# Mutating a minibinder against a tautomerase family protein

The target was a tautomerase family protein from Pseudomonadota.

Target sequence: MAQGVTVVFLHRPAAVYVAGAPSPSPRYRIVPTVPEGQYTEASRAALVKDVTDAVVRADGGSFEDVAPQVWVFPTEIPDGQWGSRGVIRPLPDIQAFIAGEHEREVGEERLARRRRVKALELLGGALDAARRGVD

Starting minibinder sequence: SNNLSNEEKEKFLRKVFKKVGDYIVYLKKQGLEDEANFFIKEFEEAYKELEEILGISGEEILEEVKKERFGQ

Computed backbone of the complex, before any changes:
Amino acid sequence: MAQGVTVVFLHRPAAVYVAGAPSPSPRYRIVPTVPEGQYTEASRAALVKDVTDAVVRADGGSFEDVAPQVWVFPTEIPDGQWGSRGVIRPLPDIQAFIAGEHEREVGEERLARRRRVKALELLGGALDAARRGVD
Amino acid sequence: SNNLSNEEKEKFLRKVFKKVGDYIVYLKKQGLEDEANFFIKEFEEAYKELEEILGISGEEILEEVKKERFGQ
């Protein structure tokens, strides 16, 4: 379950300022935070759209009036930067903790896949640079 | 943009080979042997294409970088 490691924090600030003045309307900041490797470009775009649409529906106003008040920041936490119960937790540990020990291998597989993608990006960049050096 | 000289192409290729070697060492230090082997295999294909694009052999440069990184 991809959502098994998603946590929602709700914040109610005392005030929101825009351009140095109190905002006359609600402002929404949504920071969907997931372990490294869970987003693709397509899934980020879909999430931003779906979250914005959901906020607009809940607000009850039109998309044109509400959507400008909604900022969505899809965020990944790099492996080694997730702390829980006072200890840094590797992503496989996070997966096992949230979704059960049988899911540890899923977390390990995601890290392996991320490392393979990075390897391919390094090689692709080298090839792109070589091609640009010819005209 | 200008075409690269053979000297510039060799410097570029050396830089690429060093980056590849560094990442292989990193993967092995992390215990990720399967990922390191995957990268080595992919590099062999990319290396062929780099030589074709640049029009130079990288064999001597690759041997030098391997010696520096892997103690041979």
């Amino acid at each position: 379950m991809a959502q098994g490691v998603t946590v929602v924090f709700l914040h109610r600030p005392a005030a929101v300022y825009v351009a140095g003045a109190p905002s006359p309307s609600p402002r929404y900041r949504i920071v969907p935070t997931v372990p490294e490797g869970q987003y693709t470009e397509a899934s980020r775009a879909a999430l931003v759209k779906d979250v914005t649409d959901a906020v607009v529906r809940a607000d009850g106003g039109s998309f044109e009036d509400v959507a400008p008040q909604v900022w969505v920041f899809p965020t990944e936490i790099p492996d080694g930067q997730w702390g829980s119960r006072g200890v840094i937790r590797p992503l496989p540990d996070i997966q096992a903790f949230i979704a059960g020990e049988h899911e540890r291998e899923v977390g390990e597989e995601r890290l392996a896949r991320r490392r393979r993608v990075k390897a391919l990006e390094l090689l692709g960049g080298a090839l792109d640079a070589a091609r640009r050096g010819v005209d | 943009s200008n075409n690269l000289s053979n000297e510039e192409k060799e410097k570029f290729l050396r830089k690429v080979f060093k980056k590849v070697g560094d990442y292989i060492v990193y993967l092995k230090k992390q215990g990720l042997e399967d990922e390191a082997n995957f990268f080595i295999k992919e590099f062999e294909e990319a290396y062929k294409e780099l030589e074709e694009i640049l029009g130079i052999s990288g064999e001597e440069i690759l041997e030098e970088v391997k010696k520096e990184r892997f103690g041979q």

All structures and binding effects described here came from computation, and none was measured.

## Val20Thr

Each mutant was built on and compared with the template, the best design up to that point, which at first was the starting sequence. Val20, in the binder's first helix, only grazed Leu122 and Leu123 of the target.

The threonine mutant ranked lower, and the calculation could not place it reliably on the target. Threonine is close to valine in shape but has a hydroxyl in place of one methyl group. Beside the target's leucines, that hydroxyl may have lacked a hydrogen-bonding partner. Threonine is also a somewhat poorer helix former.

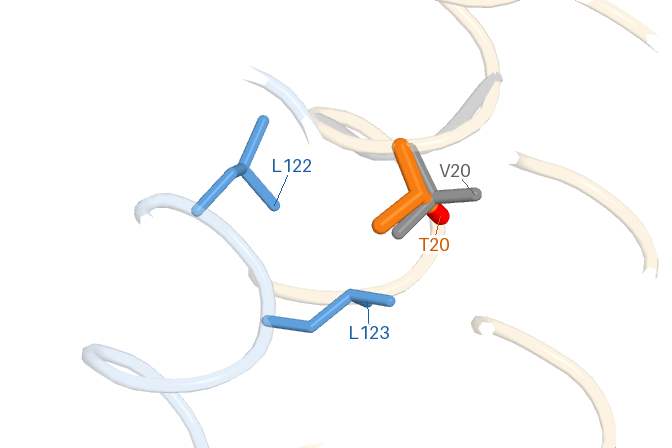
Val20Thr is overlaid on the template's pose near target Leu122 and Leu123, with the old side chain gray, the new one orange and target residues blue. Throughout, dashed lines are the polar contacts of just the one model drawn; only those that persist from model to model count as bonds in the text.

## Ile53Asn

Ile53, in the binder's second helix, rested against the target's Ala130 and Arg131.

With asparagine there, predicted affinity was far lower, and no dependable binding pose emerged. An arginine has a hydrocarbon stem beneath its charged tip, so arginine and alanine together can offer a largely nonpolar surface. A small polar amide was probably a poor cover for it.

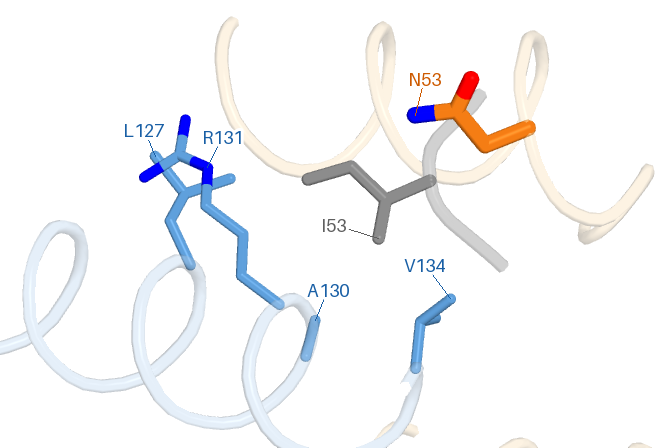
Ile53Asn is overlaid on the template's pose beside target Leu127, Ala130, Arg131 and Val134.

## Ala46Gln

The methyl group of Ala46, also in the binder's second helix, lay against target Leu123.

The calculation disfavored glutamine and left the mutant's position on the target uncertain. Glutamine suits helices well, so a poor fit seems the likelier cause. Alanine lets two helices approach closely, and a longer, polar side chain may have crowded this spot.

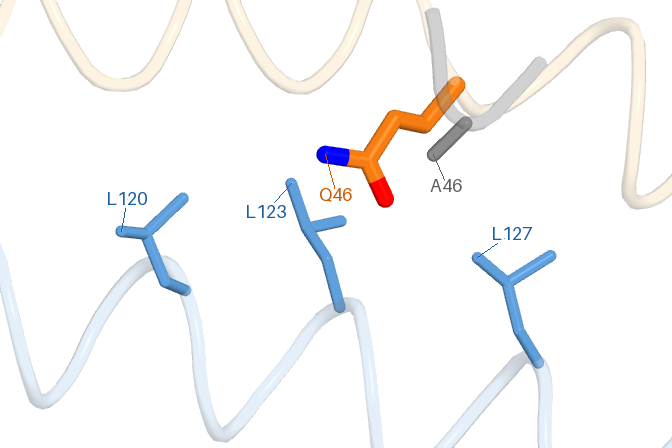
Ala46Gln is shown with target Leu120, Leu123 and Leu127.

## Leu27Arg

Leu27, in the binder's first helix, made only marginal contact with target Arg115.

The arginine mutant ranked far lower and had no trustworthy pose. The mutation introduced a positive charge near the target's Arg115 and Arg116, where repulsion would be expected. It may also have removed nonpolar packing within the binder.

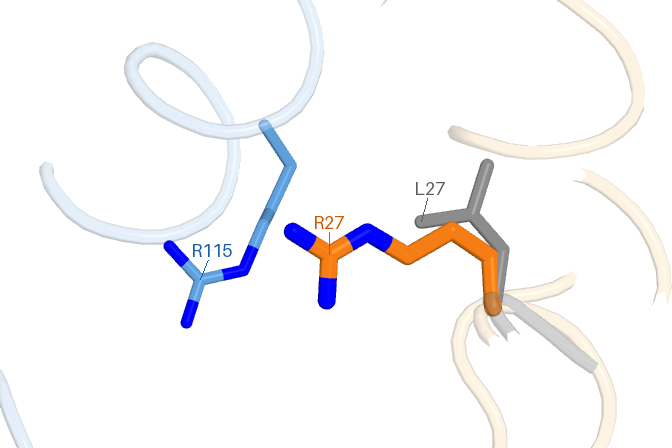
Leu27Arg is overlaid on the template's pose next to target Arg115.

## Phe12Ile and Ile53Lys

This mutant changed both binder helices. Phe12 in the first covered the target's Ala126, Ala129 and Ala130, while Ile53 in the second leaned on Ala130 and Arg131.

The pair was strongly disfavored by the calculation, which did not settle on a reliable complex. Isoleucine may have covered the alanines less well than a broad ring did, and lysine would have brought a like charge toward Arg131. The earlier asparagine result made position 53 a suspect, but neither of these mutations was tested alone, so the loss could not be assigned.

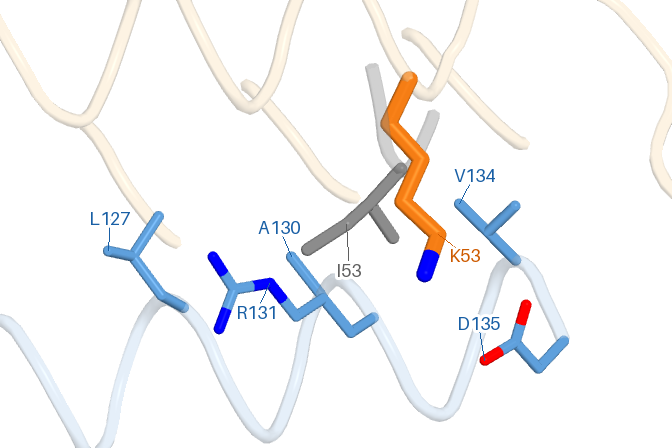
Ile53Lys is shown with target Leu127, Ala130, Arg131, Val134 and Asp135.

## Leu54Phe

Leu54, in the binder's second helix, touched target Ala130.

Predicted affinity was essentially unchanged by phenylalanine, and the template kept its leucine. The ring retained Ala130 and reached target Val134, while elsewhere binder Leu32 met target Arg115. There was evidently room for a larger hydrophobic residue, but the added contacts brought no clear benefit.

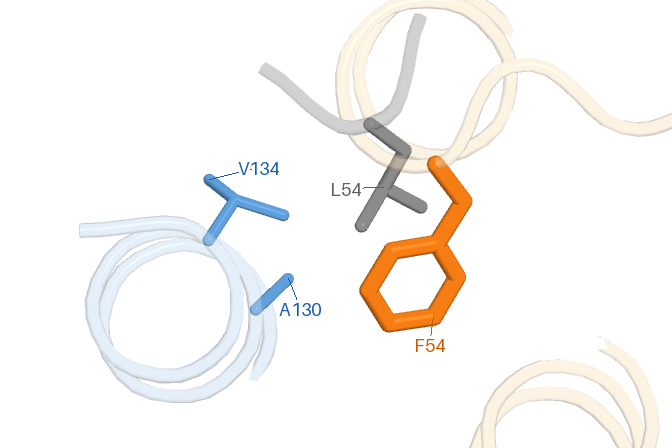
Leu54Phe is shown beside target Ala130 and Val134.

## Leu27Phe

Here phenylalanine replaced binder Leu27, the residue that just brushed target Arg115.

The calculation favored this mutant, and it became the template. Phe27 lay against the target's Arg115, Arg116 and Ala119. The interface also shifted: binder Lys19 and Tyr23 picked up Leu122, and Tyr23 packed against Arg115. Meanwhile, binder Leu4 lost Gly133, Phe12 lost Ala130 and Glu35 lost Ala112.

An aromatic ring can rest on arginine stems and interact favorably with their positive tips. That would explain why phenylalanine helped at a position where arginine had done so poorly, although the wider rearrangement may have contributed.

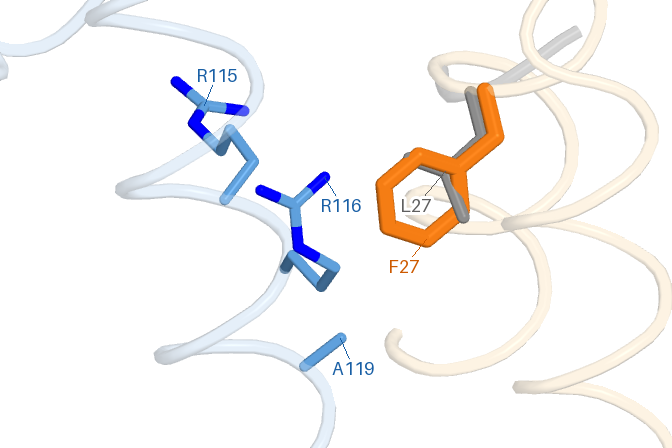
Leu27Phe is shown with target Arg115, Arg116 and Ala119, with the earlier binder overlaid on the mutant's pose.

## Leu4Phe and Glu35Asp

In the Phe27 template, Leu4 in the binder's N-terminal loop had no lasting contact with the target. Glu35, in the second helix, lay against target Arg116 and formed a salt bridge with it.

The double mutant ranked higher, and both mutations were carried forward. Phe4 settled against target Gly133, whose lack of a side chain leaves the backbone accessible. Asp35 kept both the packing and the salt bridge with Arg116. The new loop contact might have helped, or the shorter acid might have held the bridge with less flexibility, but this mutant could not separate the two.

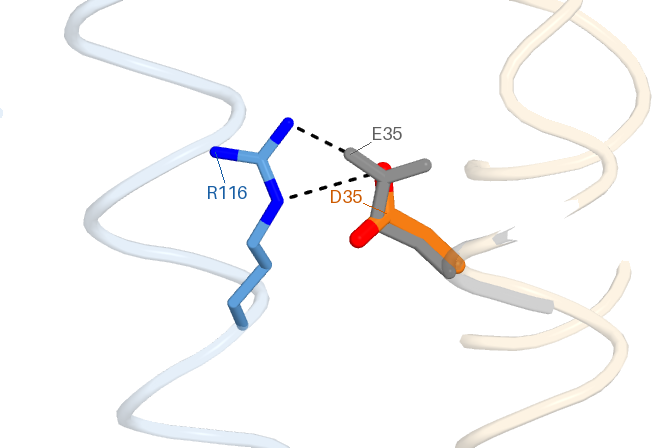
Glu35Asp is shown with target Arg116.

## Lys19Phe

Lys19, in the binder's first helix, rested on target Leu122.

Phenylalanine lowered the predicted affinity, so lysine stayed. The ring touched both Leu122 and Leu123, and in the binder's second helix Phe39 gained Leu120 and Ala46 gained Leu127. Along the first helix, however, Val16 lost Ala126, Tyr23 lost Lys118 and Tyr26 lost Leu111.

The bulky ring may have nudged that helix out of its fit. A lysine can pack with its stem while leaving its charge in water, so a neighboring leucine does not always call for a more hydrophobic replacement.

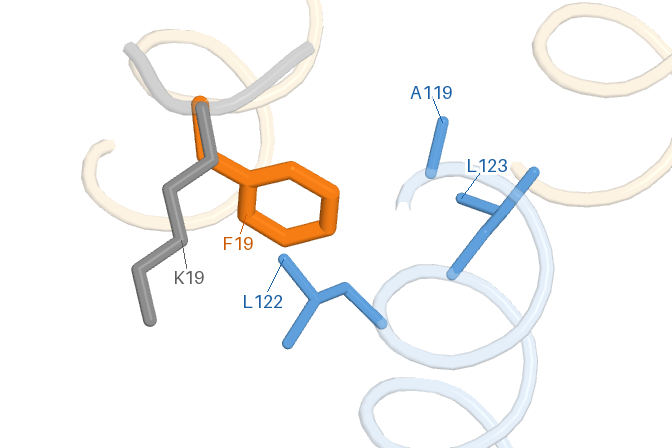
Lys19Phe is shown with target Ala119, Leu122 and Leu123.

## Tyr26Trp

Tyr26, in the binder's first helix, packed against the target's Leu111, Ala112 and Arg115 and formed a hydrogen bond to the backbone of Ala112.

Predicted affinity was higher with tryptophan, and this mutant took over as the template. Trp26 preserved the packing but exchanged the backbone hydrogen bond for one to Asp79, in a target loop. The larger indole probably covered the patch more fully, while its NH offered a suitable donor for the aspartate.

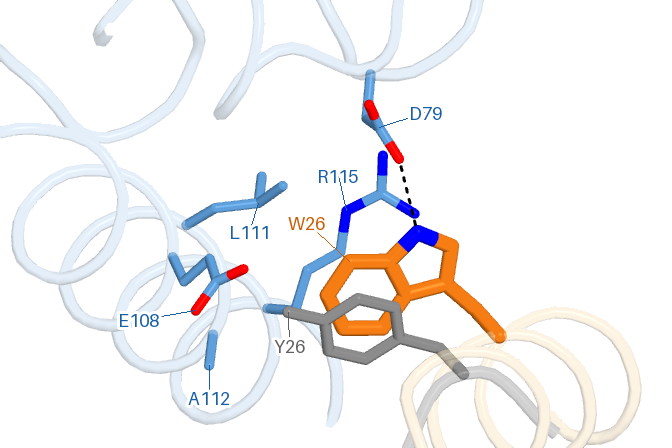
Tyr26Trp is shown among target Asp79, Glu108, Leu111, Ala112 and Arg115.

## Glu33Lys

Glu33 sat in the binder's second helix, with no persistent contact with the target.

Reversing its charge left the ranking about the same, and the mutation was not kept. Lys33 did not engage the target either. Unlike position 27, this position was probably too far from the target's arginines for a positive charge to matter much.

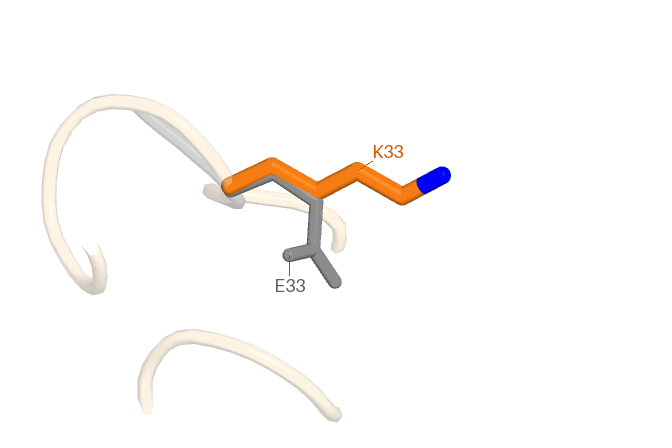
Glu33Lys is shown with no target residue near enough to be drawn.

## Phe4Leu

This mutation restored the binder's original leucine in place of Phe4, which lay against target Gly133.

The calculation showed no clear preference, so the template retained Phe4. Leucine also reached Gly133 in this setting, so the contact did not need a ring. That hinted that Glu35Asp had mattered more in the earlier double mutant, although Trp26 had been added since, making the comparison indirect.

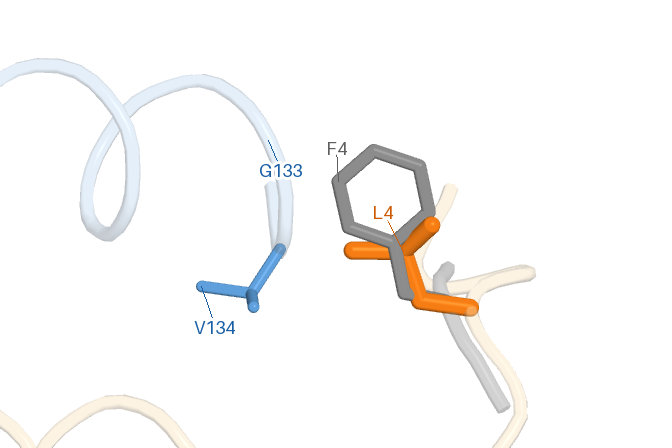
Phe4Leu is shown near target Gly133 and Val134.

## Leu50Lys

Leu50, in the binder's second helix, packed against the target's Ala126 and Leu127.

Predicted affinity fell sharply with lysine, and the mutant was dropped. Lys50 did no more than graze Ala130. Binder Phe12 lost Ala126, Glu42 lost Leu120 and Phe43 lost Leu123, while Leu13 and Phe17 moved onto Ala126 and Val16 met Leu122.

Burying a charge against a nonpolar surface is costly, and the binder appeared to shift to avoid doing so. The new contacts along its first helix did not make up for the disruption.

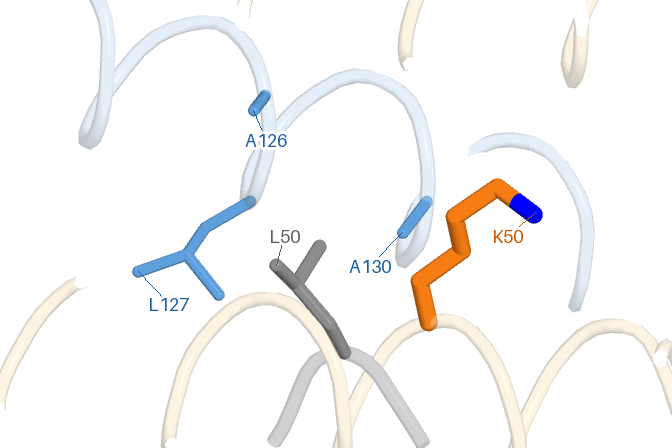
Leu50Lys is shown with target Ala126, Leu127 and Ala130.

## Tyr47Lys

Tyr47 lay about a helical turn from Leu50 in the binder but made no consistent contact with the target.

This mutant ranked about level with the template and was not adopted. Lys47 also stayed clear of the target. The contrast with Leu50Lys suggested that the cost of a lysine depended on whether it had to sit within the interface.

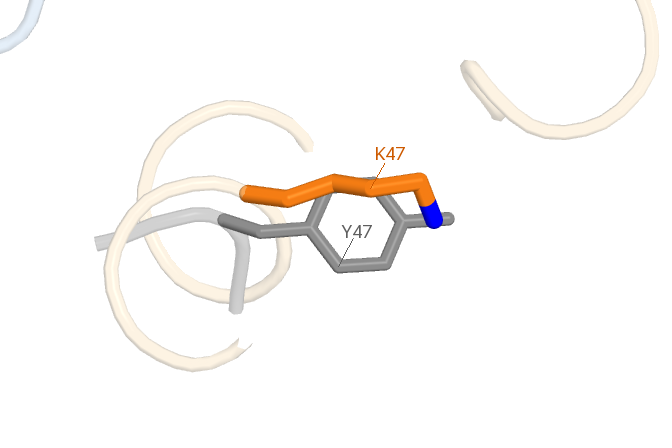
Tyr47Lys is shown without target residues, as none lies close enough.

## Ile53Leu

In the current template, binder Ile53 touched the target's Ala130, Arg131 and Val134.

Leucine made little difference to predicted affinity, and isoleucine remained. Leu53 held on to Ala130 and Arg131 but not Val134. Set beside the poor results for asparagine and for the double mutant containing lysine, this suggested that hydrophobic character mattered more here than exact branching.

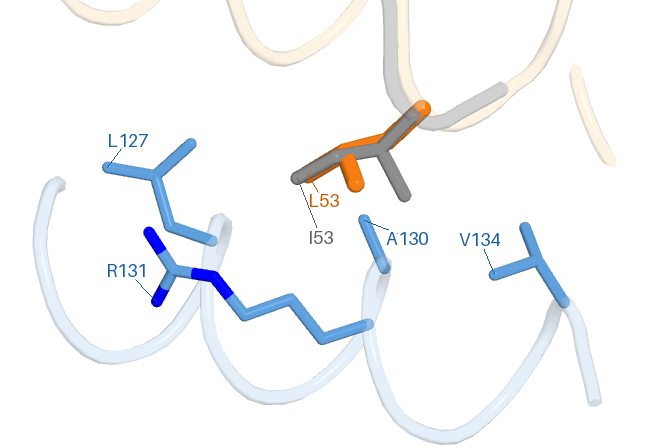
Ile53Leu is shown with target Leu127, Ala130, Arg131 and Val134.

## Phe4Trp

Tryptophan was next placed in the binder's N-terminal loop, where Phe4 rested on target Gly133.

The calculation neither favored nor disfavored the change, leaving the template as it was. Trp4 gave up Gly133 and only skimmed Ala129 and Ala130. Since leucine, phenylalanine and tryptophan all ranked similarly, this loop contact probably contributed little.

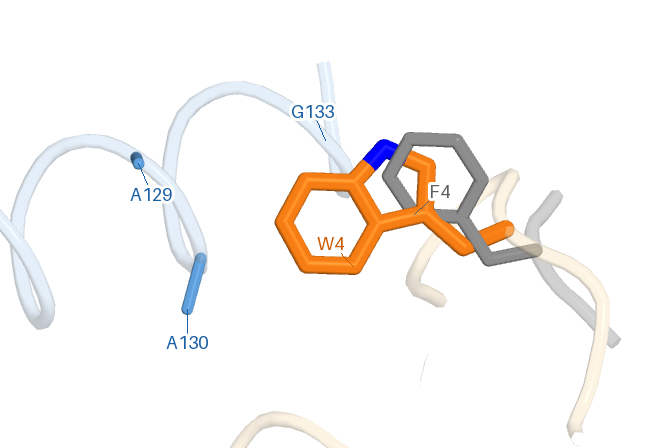
Phe4Trp is shown near target Ala129, Ala130 and Gly133.

## Val16Phe

Val16, in the binder's first helix, sat against target Ala126.

The phenylalanine mutant ranked much like the template and was not carried forward. Phe16 kept Ala126 and extended to Leu122 and Leu123. The contacts did not explain why this broader reach brought no gain.

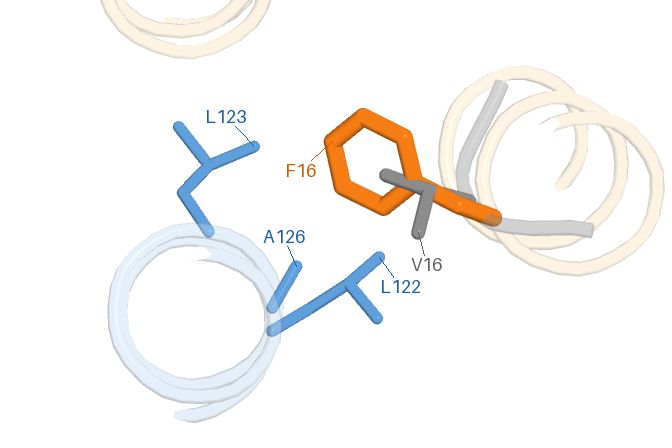
Val16Phe is shown with target Leu122, Leu123 and Ala126.

## The resulting design

The best design was the template established by Tyr26Trp, carrying Leu4Phe, Tyr26Trp, Leu27Phe and Glu35Asp. It ranked far higher than the starting design, and its interface was predicted with confidence.

Final minibinder sequence: SNNFSNEEKEKFLRKVFKKVGDYIVWFKKQGLEDDANFFIKEFEEAYKELEEILGISGEEILEEVKKERFGQ

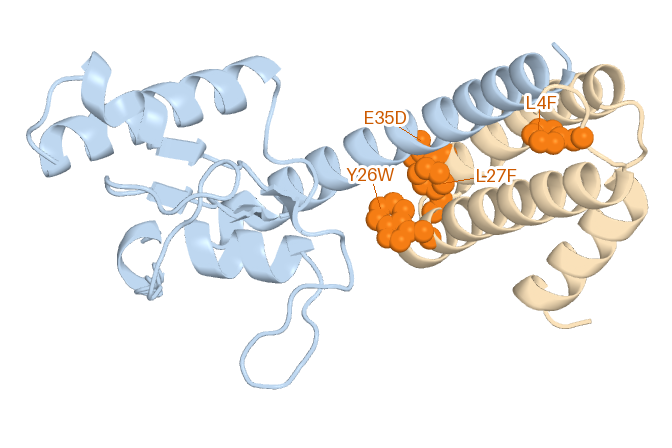
The whole final complex is shown with the target pale blue, the binder pale orange and the side chains that differ from the start as orange spheres.

## What the predictions favored against this target

The predictions favored two binder helices laid along the target's helical stretch from Leu111 to Val134. The clearest gains came from aromatic residues near target Arg115: Phe27 against Arg115, Arg116 and Ala119, and Trp26, which combined packing with a hydrogen bond to Asp79. Binder Tyr23 lay alongside them, and an acid at position 35 paired with Arg116.

Farther along, the target's leucines and alanines were best met by nonpolar side chains: a small Ala46 against Leu123, Leu50 against Ala126 and Leu127, and isoleucine or leucine at position 53. Binder Phe12 covered the alanine patch, Phe38, Phe39 and Phe43 covered Leu120 and Leu123, and Glu49 formed a salt bridge with Arg131, though none of these was tested individually.

The changes to avoid, according to the calculation, were a positive charge at binder position 27 or 50, polar replacements at 20, 46 or 53, and phenylalanine in place of Lys19. Larger rings at 4, 16 and 54 were tolerated without benefit, as was lysine at 33 or 47, away from the interface. Added bulk was favored where its chemistry matched the target and the main packing along both helices survived.